Biochemist: The target is a Myb-like DNA-binding domain-containing protein from Spironucleus salmonicida: MTRYWNPAEVETLRGAVLAETSPGGVNWEGVAGAVGSKTAKQCSVRFHNIEKFGDRPNARMQWSPLQDHLLLHIAMANGNAWAAVAGQLGVGVSVAKNRYYVLQRMARRDQPVLVLE

The starting antibody Fv, with heavy (HC) and light (LC) chains each numbered sequentially, is: VH: EVQLQESGPSLVKPSQTLSLTCSVTGDSITFTLWSWIRKFPGNKLEYMGYIFFTGETYYHPSLKSRISITRDTSKNQYYLQLNSVTTEDTATYYCASNIATVWGAGTTVTVSS VL: DIVLTQSPATLSVTPGDSVSLSCRASQSIRSNLHWYQQKSHESPRLLIKYASTLESGIPSRFSGSGSGTDFTLSINSVETEDFGMYFCQQLLEDPVTFGGGTKLEIK

Backbone model:
Amino acid sequence: MTRYWNPAEVETLRGAVLAETSPGGVNWEGVAGAVGSKTAKQCSVRFHNIEKFGDRPNARMQWSPLQDHLLLHIAMANGNAWAAVAGQLGVGVSVAKNRYYVLQRMARRDQPVLVLE
Amino acid sequence: EVQLQESGPSLVKPSQTLSLTCSVTGDSITFTLWSWIRKFPGNKLEYMGYIFFTGETYYHPSLKSRISITRDTSKNQYYLQLNSVTTEDTATYYCASNIATVWGAGTTVTVSS
Amino acid sequence: DIVLTQSPATLSVTPGDSVSLSCRASQSIRSNLHWYQQKSHESPRLLIKYASTLESGIPSRFSGSGSGTDFTLSINSVETEDFGMYFCQQLLEDPVTFGGGTKLEIK
Repeated sequence: MTRYWNPAEVETLRGAVLAETSPGGVNWEGVAGAVGSKTAKQCSVRFHNIEKFGDRPNARMQWSPLQDHLLLHIAMANGNAWAAVAGQLGVGVSVAKNRYYVLQRMARRDQPVLVLE
Repeated sequence: EVQLQESGPSLVKPSQTLSLTCSVTGDSITFTLWSWIRKFPGNKLEYMGYIFFTGETYYHPSLKSRISITRDTSKNQYYLQLNSVTTEDTATYYCASNIATVWGAGTTVTVSS
Repeated sequence: DIVLTQSPATLSVTPGDSVSLSCRASQSIRSNLHWYQQKSHESPRLLIKYASTLESGIPSRFSGSGSGTDFTLSINSVETEDFGMYFCQQLLEDPVTFGGGTKLEIK
């Protein structure tokens, strides 16, 4: 599955989230079915990034799993001293802080993602 | 305490697929990052790839056409498949947590006719 | 790929000596370097994380220093259980890479 999101896919994502939201949360499998080109995880991550940063293409906000892993562990070790965290990763301070809270929300929601085989 | 243990065949023939299982106890594979690493004869280590808690994977470029890492969170296991093996794939294979904070015991796999 | 070059390849010492092992990165990895020990017939063990932080349970005779491209693992007063292989690992960017190792052996 590609991580690139074109405008039509983003529009479909927004509509699908509205349709799949209930008091129990968002049905990300239903959202992924409607988008058709992305996994439930990719849909959740993209929607939360849109809430934080707008609906810009994900090419500008490409965090690898390695970078996410480093961010989580460096932030925990430094007590969320964001200047130190950002300096060790080589990224902007607000970029590091914002990504950390995206990852925290992903970990608290219906995560981890099950591999649906 | 987190413990990891590799299981699978110790002998695989050239051109076959090597399949290994990592069984994890003491922690859940549903968070952070879970790795496969191998050590060749001569003590050279190669980081083969990982699976992240999001389900995303990364594979070393030299292995990308042949490697697959998958998981079964209900069994707390993750898996390595390496296709089309040659004698150059003879190594000790380790699974490891958090990039390589905790290592499994290792399983030696020989690729030989 | 970021190449890690460890030197020397082999270091022969007498118990009680203090030693330093070098790891050099082909480009800056800031402080994103771990050190591992692997004794004969054992799995690797994490010693130092993020260049200088001693892992819990590791003896205080081990220490790490450096940032950027030059890193050092120091062992103050080598003990007989310290002989074996030592590897550095960078974790700043994919692919994650290891150094070629330094063998610490008894003289």

All structures and binding effects here are computed, not measured.

The first step combines HC L33→G, Y50→K and F52→Y. What happens?

Structural biologist: The original residues meet target H69, P65/L66 and P65/D68/H69, respectively, and HC Y50 hydrogen-bonds to the L66 backbone. Predicted binding is much weaker. No reliable pose emerges, possibly because so much nonpolar surface disappears.

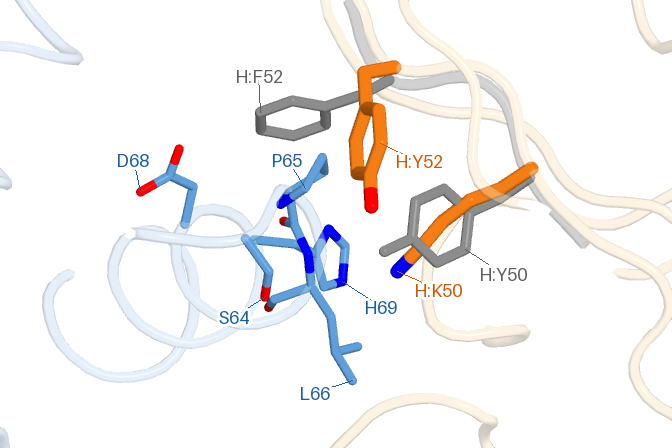
HC F52→Y and Y50→K overlaid on the earlier pose near target P65, L66 and H69, with old side chains gray, new ones orange and target residues blue. Here and below, any dashes link polar atoms that lie close in one sampled model; a bond that most other predictions lack is treated as absent in the text.

Biochemist: What about HC I99→L with LC D94→I?

Structural biologist: Both originals touch target L66, and HC I99 also reaches H69. The predicted effect is negative. The pose is uncertain, leaving the cause open.

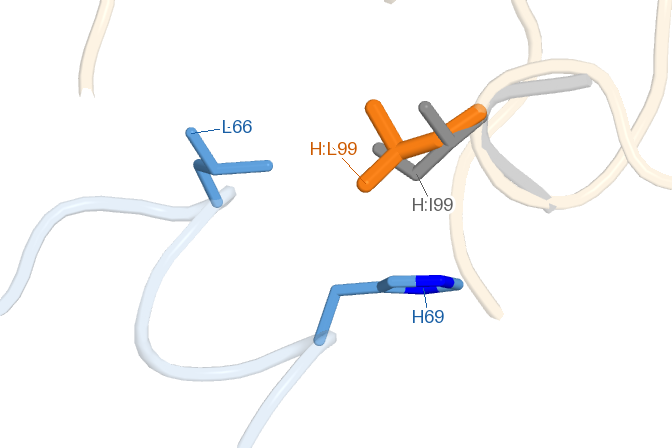
HC I99→L overlaid near target L66 and H69.

Biochemist: And HC L33→R and F53→G with LC Y50→N?

Structural biologist: These positions cover target H69, A107 and L70/I74, respectively. Computed binding goes down sharply. There is no dependable pose; losing these hydrophobic side chains may be responsible.

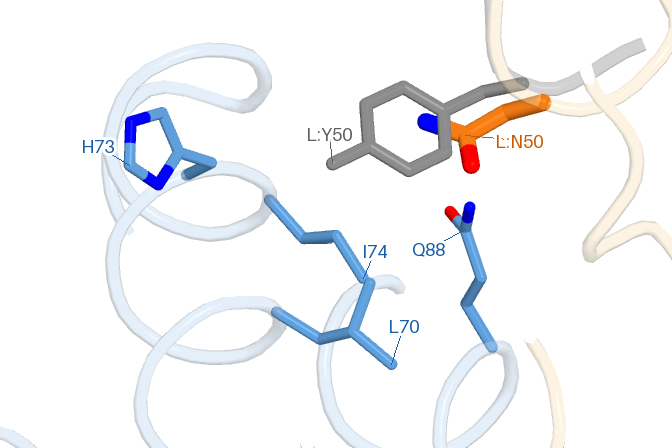
LC Y50→N overlaid near target L70 and I74.

Biochemist: How do LC Y50→I and D94→N fare?

Structural biologist: The tyrosine rests against target L70 and I74, the aspartate against L66. The pair is predicted to impair binding. Placement is unclear, but isoleucine may cover less than the broad ring.

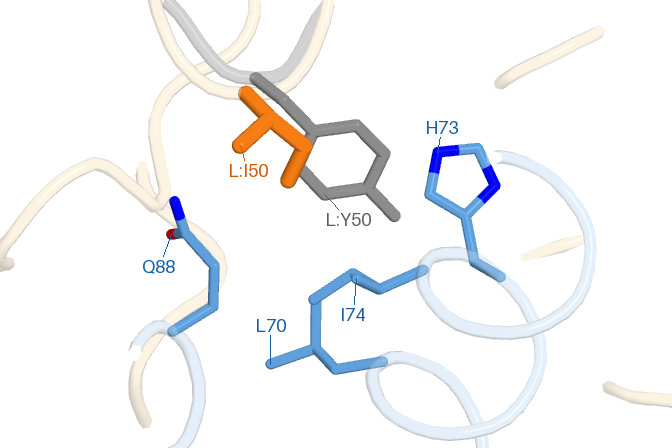
LC Y50→I beside target L70 and I74.

Biochemist: Suppose we take HC L33→Y and F53→V?

Structural biologist: The leucine touches target H69, the phenylalanine A107. Predicted binding is far weaker. Without a trustworthy pose, neither change can be singled out.

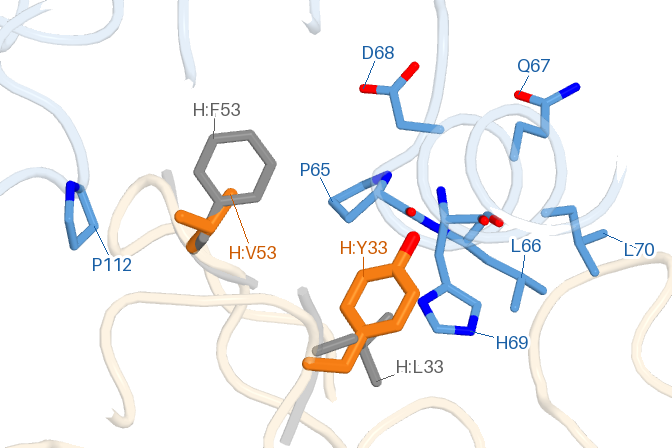
HC L33→Y and F53→V overlaid near target D68, H69 and P112.

Biochemist: What of HC T32→D and I99→V with LC R30→L?

Structural biologist: HC T32 grazes target H69, and HC I99 contacts L66 and H69. LC R30 lies against target Q88 and G90, hydrogen-bonding to the G87 backbone. The step is predicted to boost binding and becomes the current lead. HC D32 meets target H69 and hydrogen-bonds to H73, LC L30 contacts L89, and HC V99 makes only light contact. HC N98 gains a hydrogen bond to target H69, while HC F31 leaves A107. Pairing carboxylate with histidine and leucine with leucine may both help.

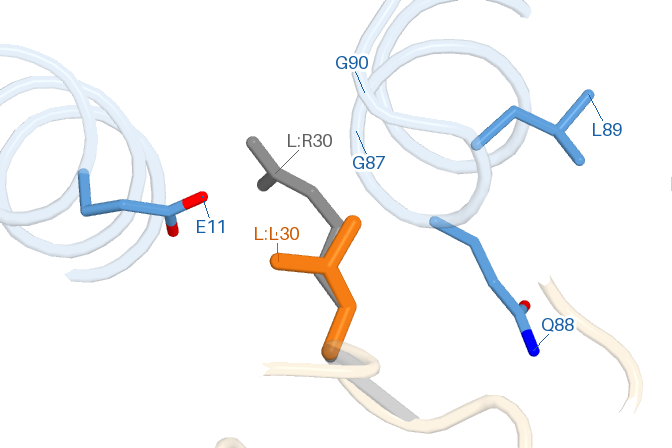
LC R30→L near target Q88, L89 and G90, with the old binder overlaid on the new pose.

Biochemist: From that lead, HC F52→I and LC L30→N?

Structural biologist: The phenylalanine spans target P65, D68 and H69; the leucine touches L89. The predicted effect is strongly negative. HC I52 retains only target P65, and LC Y50 loses L70 and I74. LC N30 hydrogen-bonds to the target's G87 and Q88 backbones, apparently without compensating.

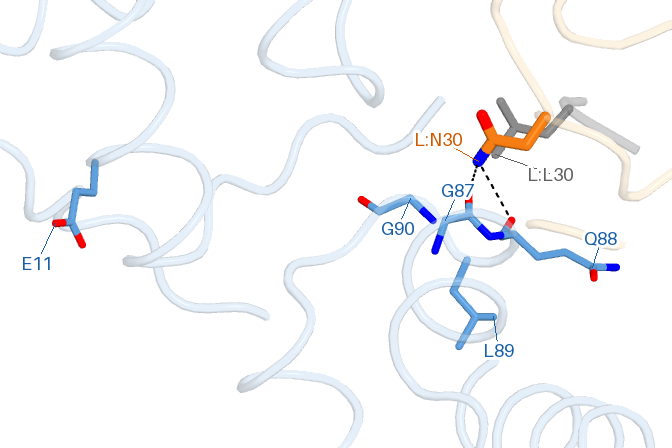
LC L30→N beside target G87, Q88 and L89.

Biochemist: What follows from HC E56→I and N98→L with LC N32→Q?

Structural biologist: HC E56 touches target P65, HC N98 hydrogen-bonds to H69, and LC N32 to the Q88 backbone. Computed binding goes down steeply. No pose is convincing, so the cause is unresolved.

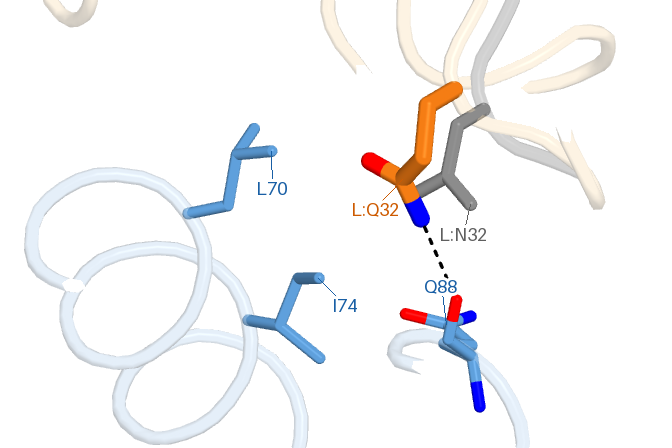
LC N32→Q near target L70, I74 and Q88.

Biochemist: And HC Y50→W with LC L30→T?

Structural biologist: The tyrosine contacts target P65 and L66, with its backbone hydrogen bond; the leucine meets L89. This is predicted to diminish binding greatly. The pose is unreliable, though tryptophan's bulk might fit poorly.

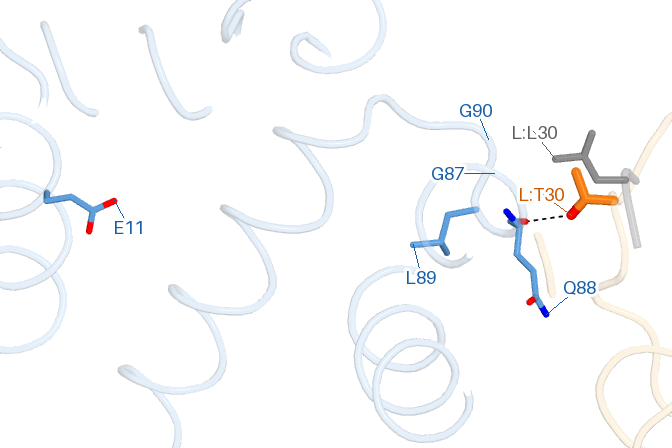
LC L30→T near target Q88 and L89.

Biochemist: How about HC F31→R with LC N32→L?

Structural biologist: HC F31 now lacks a steady contact, while LC N32 hydrogen-bonds to the target Q88 backbone. Predicted binding is stronger, and both changes enter the current lead. HC R31 finds no consistent partner, and LC L32 brushes target L70, I74 and Q88. Leucine may suit that largely nonpolar patch, but such faint contacts explain little.

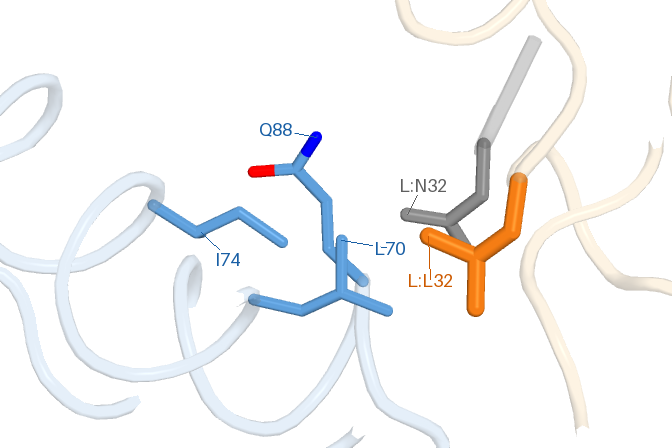
LC N32→L beside target L70, I74 and Q88.

Biochemist: What do HC Y50→T and F52→Y do?

Structural biologist: Together the old rings cover target P65, L66, D68 and H69. The predicted effect is negative. The pose shifts: HC T50 disengages, HC Y52 meets only target P65 and L66, and HC D32 loses its bond to H73. Weaker engagement of the histidines could explain it.

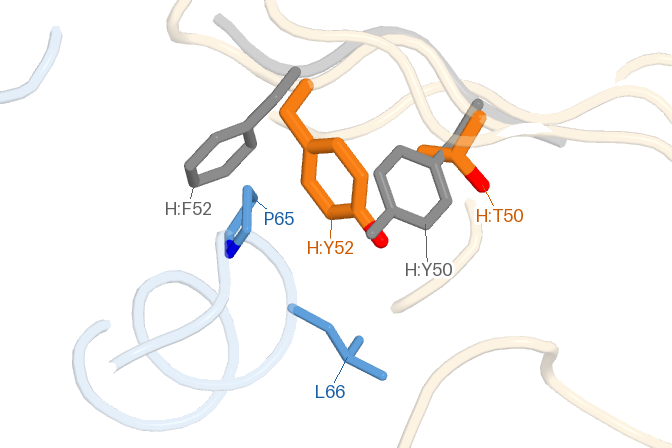
HC F52→Y and Y50→T near target P65 and L66, with the old binder overlaid on the new pose.

Biochemist: And HC N98→G with LC V96→I?

Structural biologist: The asparagine touches target H69 and, in this lead, hydrogen-bonds to H73; the valine contacts L66. Computed binding goes up, making this the current lead. LC I96 keeps target L66, although HC Y50 loses its side-on contact there. HC G98 only skims target H69, which HC V99 now engages. Glycine may let the loop settle closer, or the larger isoleucine may fit better.

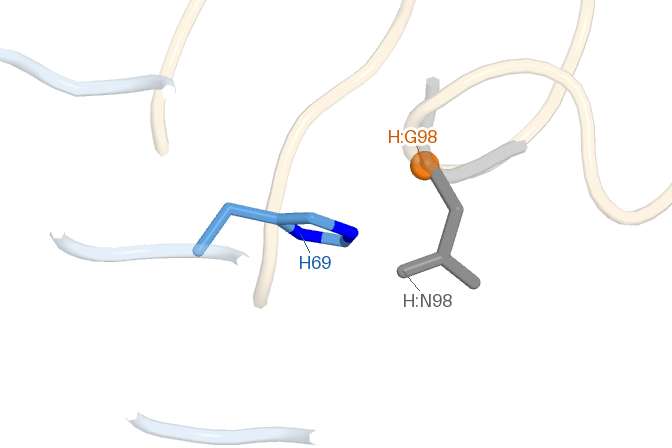
HC N98→G near target H69, with the old binder overlaid on the new pose.

Biochemist: What about HC T30→G and E56→R with LC L92→K?

Structural biologist: HC T30 has no stable partner, HC E56 touches target P65, and LC L92 grazes target R56 and L66. Predicted binding is essentially unchanged, so the lead stays. HC R56 keeps target P65 and hydrogen-bonds to the W63 backbone, but approaches positively charged target R99, perhaps cancelling any gain.

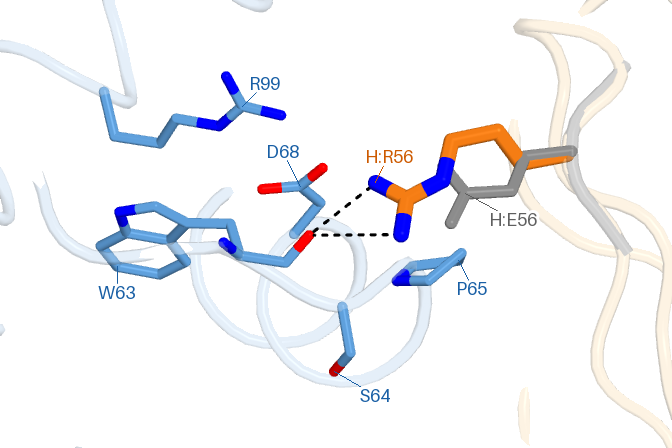
HC E56→R near target W63, P65 and R99, with the old binder overlaid on the new pose.

Biochemist: And HC Y50→N with LC Q27→V?

Structural biologist: The tyrosine contacts target P65 and hydrogen-bonds to the L66 backbone; the glutamine brushes P7. The predicted effect is neutral, and neither is kept. HC N50 only skims target P65 and LC V27 disengages, while LC L91 picks up L66. The tyrosine's hydrogen bond seems dispensable here.

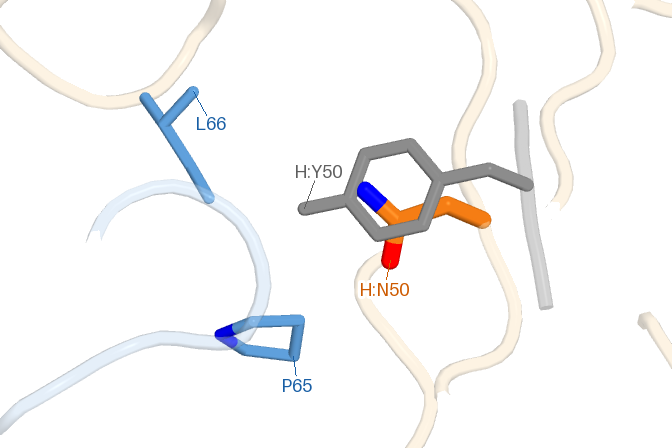
HC Y50→N beside target P65 and L66.

Biochemist: How do LC Y50→H and D94→Q compare?

Structural biologist: The originals meet target L70/I74 and L66, respectively. These changes are predicted to impair binding. LC H50 keeps only target I74, LC Q94 hardly reaches L66, and HC F52 loses H69. Thinner coverage of the helix is a plausible cause.

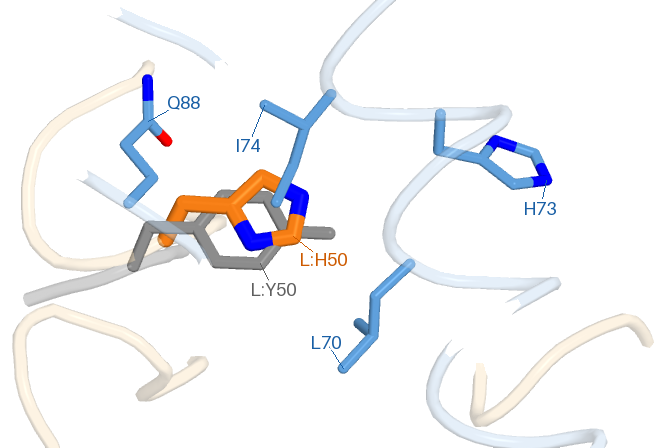
LC Y50→H beside target L70 and I74.

Biochemist: What if HC R31→F and D32→T restore the starting residues?

Structural biologist: The arginine has no steady contact; the aspartate hydrogen-bonds to target H69 and H73. Computed binding holds about level, and the lead stands. HC F31 meets target L72, M76 and A107, HC T32 hydrogen-bonds to H69, and LC Y50 takes over bonding to H73. The two arrangements appear to offer comparable support.

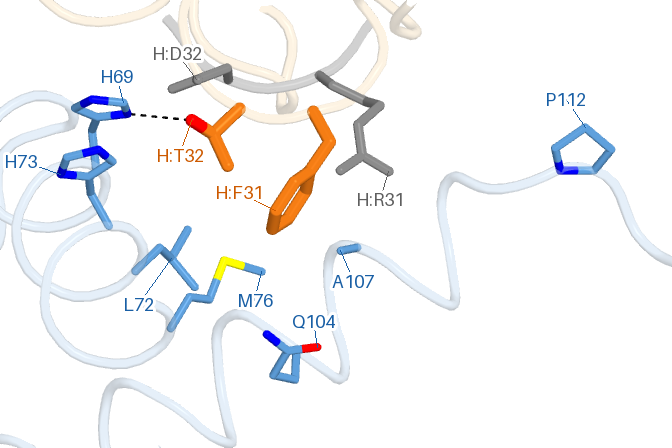
HC R31→F and D32→T near target H69, L72, H73 and A107.

Biochemist: And HC F52→Y with LC L30→S and Y50→G?

Structural biologist: HC F52 spans target P65, D68 and H69, LC L30 lightly touches Q88 through G90, and LC Y50 covers L70 and I74. Predicted binding is much weaker. In a shifted pose, HC Y52 hydrogen-bonds to target D68 but loses H69, LC S30 only grazes Q88, and LC G50 disengages. The new bond probably cannot repay the lost hydrophobic contact.

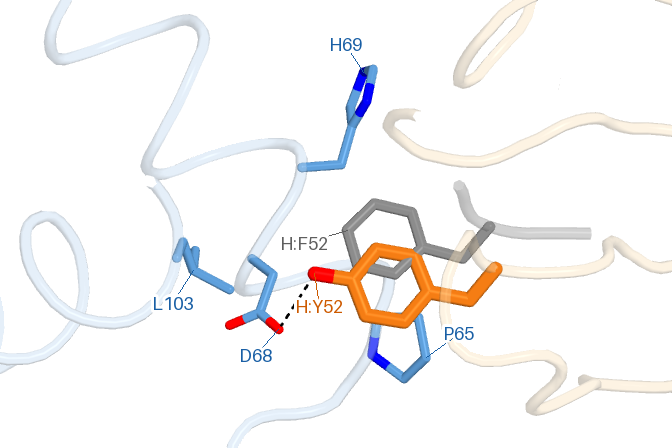
HC F52→Y beside target P65, D68 and H69.

Biochemist: Which design comes out best, and what does this target want?

Structural biologist: The best carries HC F31→R, T32→D, N98→G and I99→V, plus LC R30→L, N32→L and V96→I: VH: EVQLQESGPSLVKPSQTLSLTCSVTGDSITRDLWSWIRKFPGNKLEYMGYIFFTGETYYHPSLKSRISITRDTSKNQYYLQLNSVTTEDTATYYCASGVATVWGAGTTVTVSS VL: DIVLTQSPATLSVTPGDSVSLSCRASQSILSLLHWYQQKSHESPRLLIKYASTLESGIPSRFSGSGSGTDFTLSINSVETEDFGMYFCQQLLEDPITFGGGTKLEIK

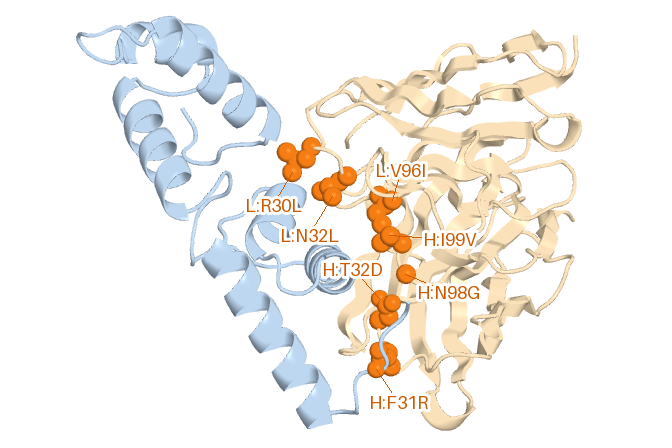
The final complex, with target pale blue, binder pale orange and side chains differing from the start as orange spheres.

Structural biologist: Its predicted binding is far stronger than the start's, with moderate confidence in the interface.

The predictions favor mostly nonpolar coverage of the target's helical face from P65 to I74. That means phenylalanine at HC 52 over P65, D68 and H69, tyrosine at LC 50 over L70 and I74, and aliphatic side chains at HC 33 and 99 for H69, LC 91 for L70 and LC 96 for L66. HC F53 covers target A107, and LC D94 adjoins L66. Target H69 and H73 also accept hydrogen bonds, from HC D32 or from HC T32 with LC Y50. Leucines at LC 30 and 32 and glycine at HC 98 accompany predicted gains, while HC 31, 50 and 56 allow some variation.

The predictions argue against replacing HC L33, F52 or F53, or LC L30, Y50 or D94, and against trading hydrophobic coverage for an extra hydrogen bond. Every step combines changes, however, so each individual preference remains an inference.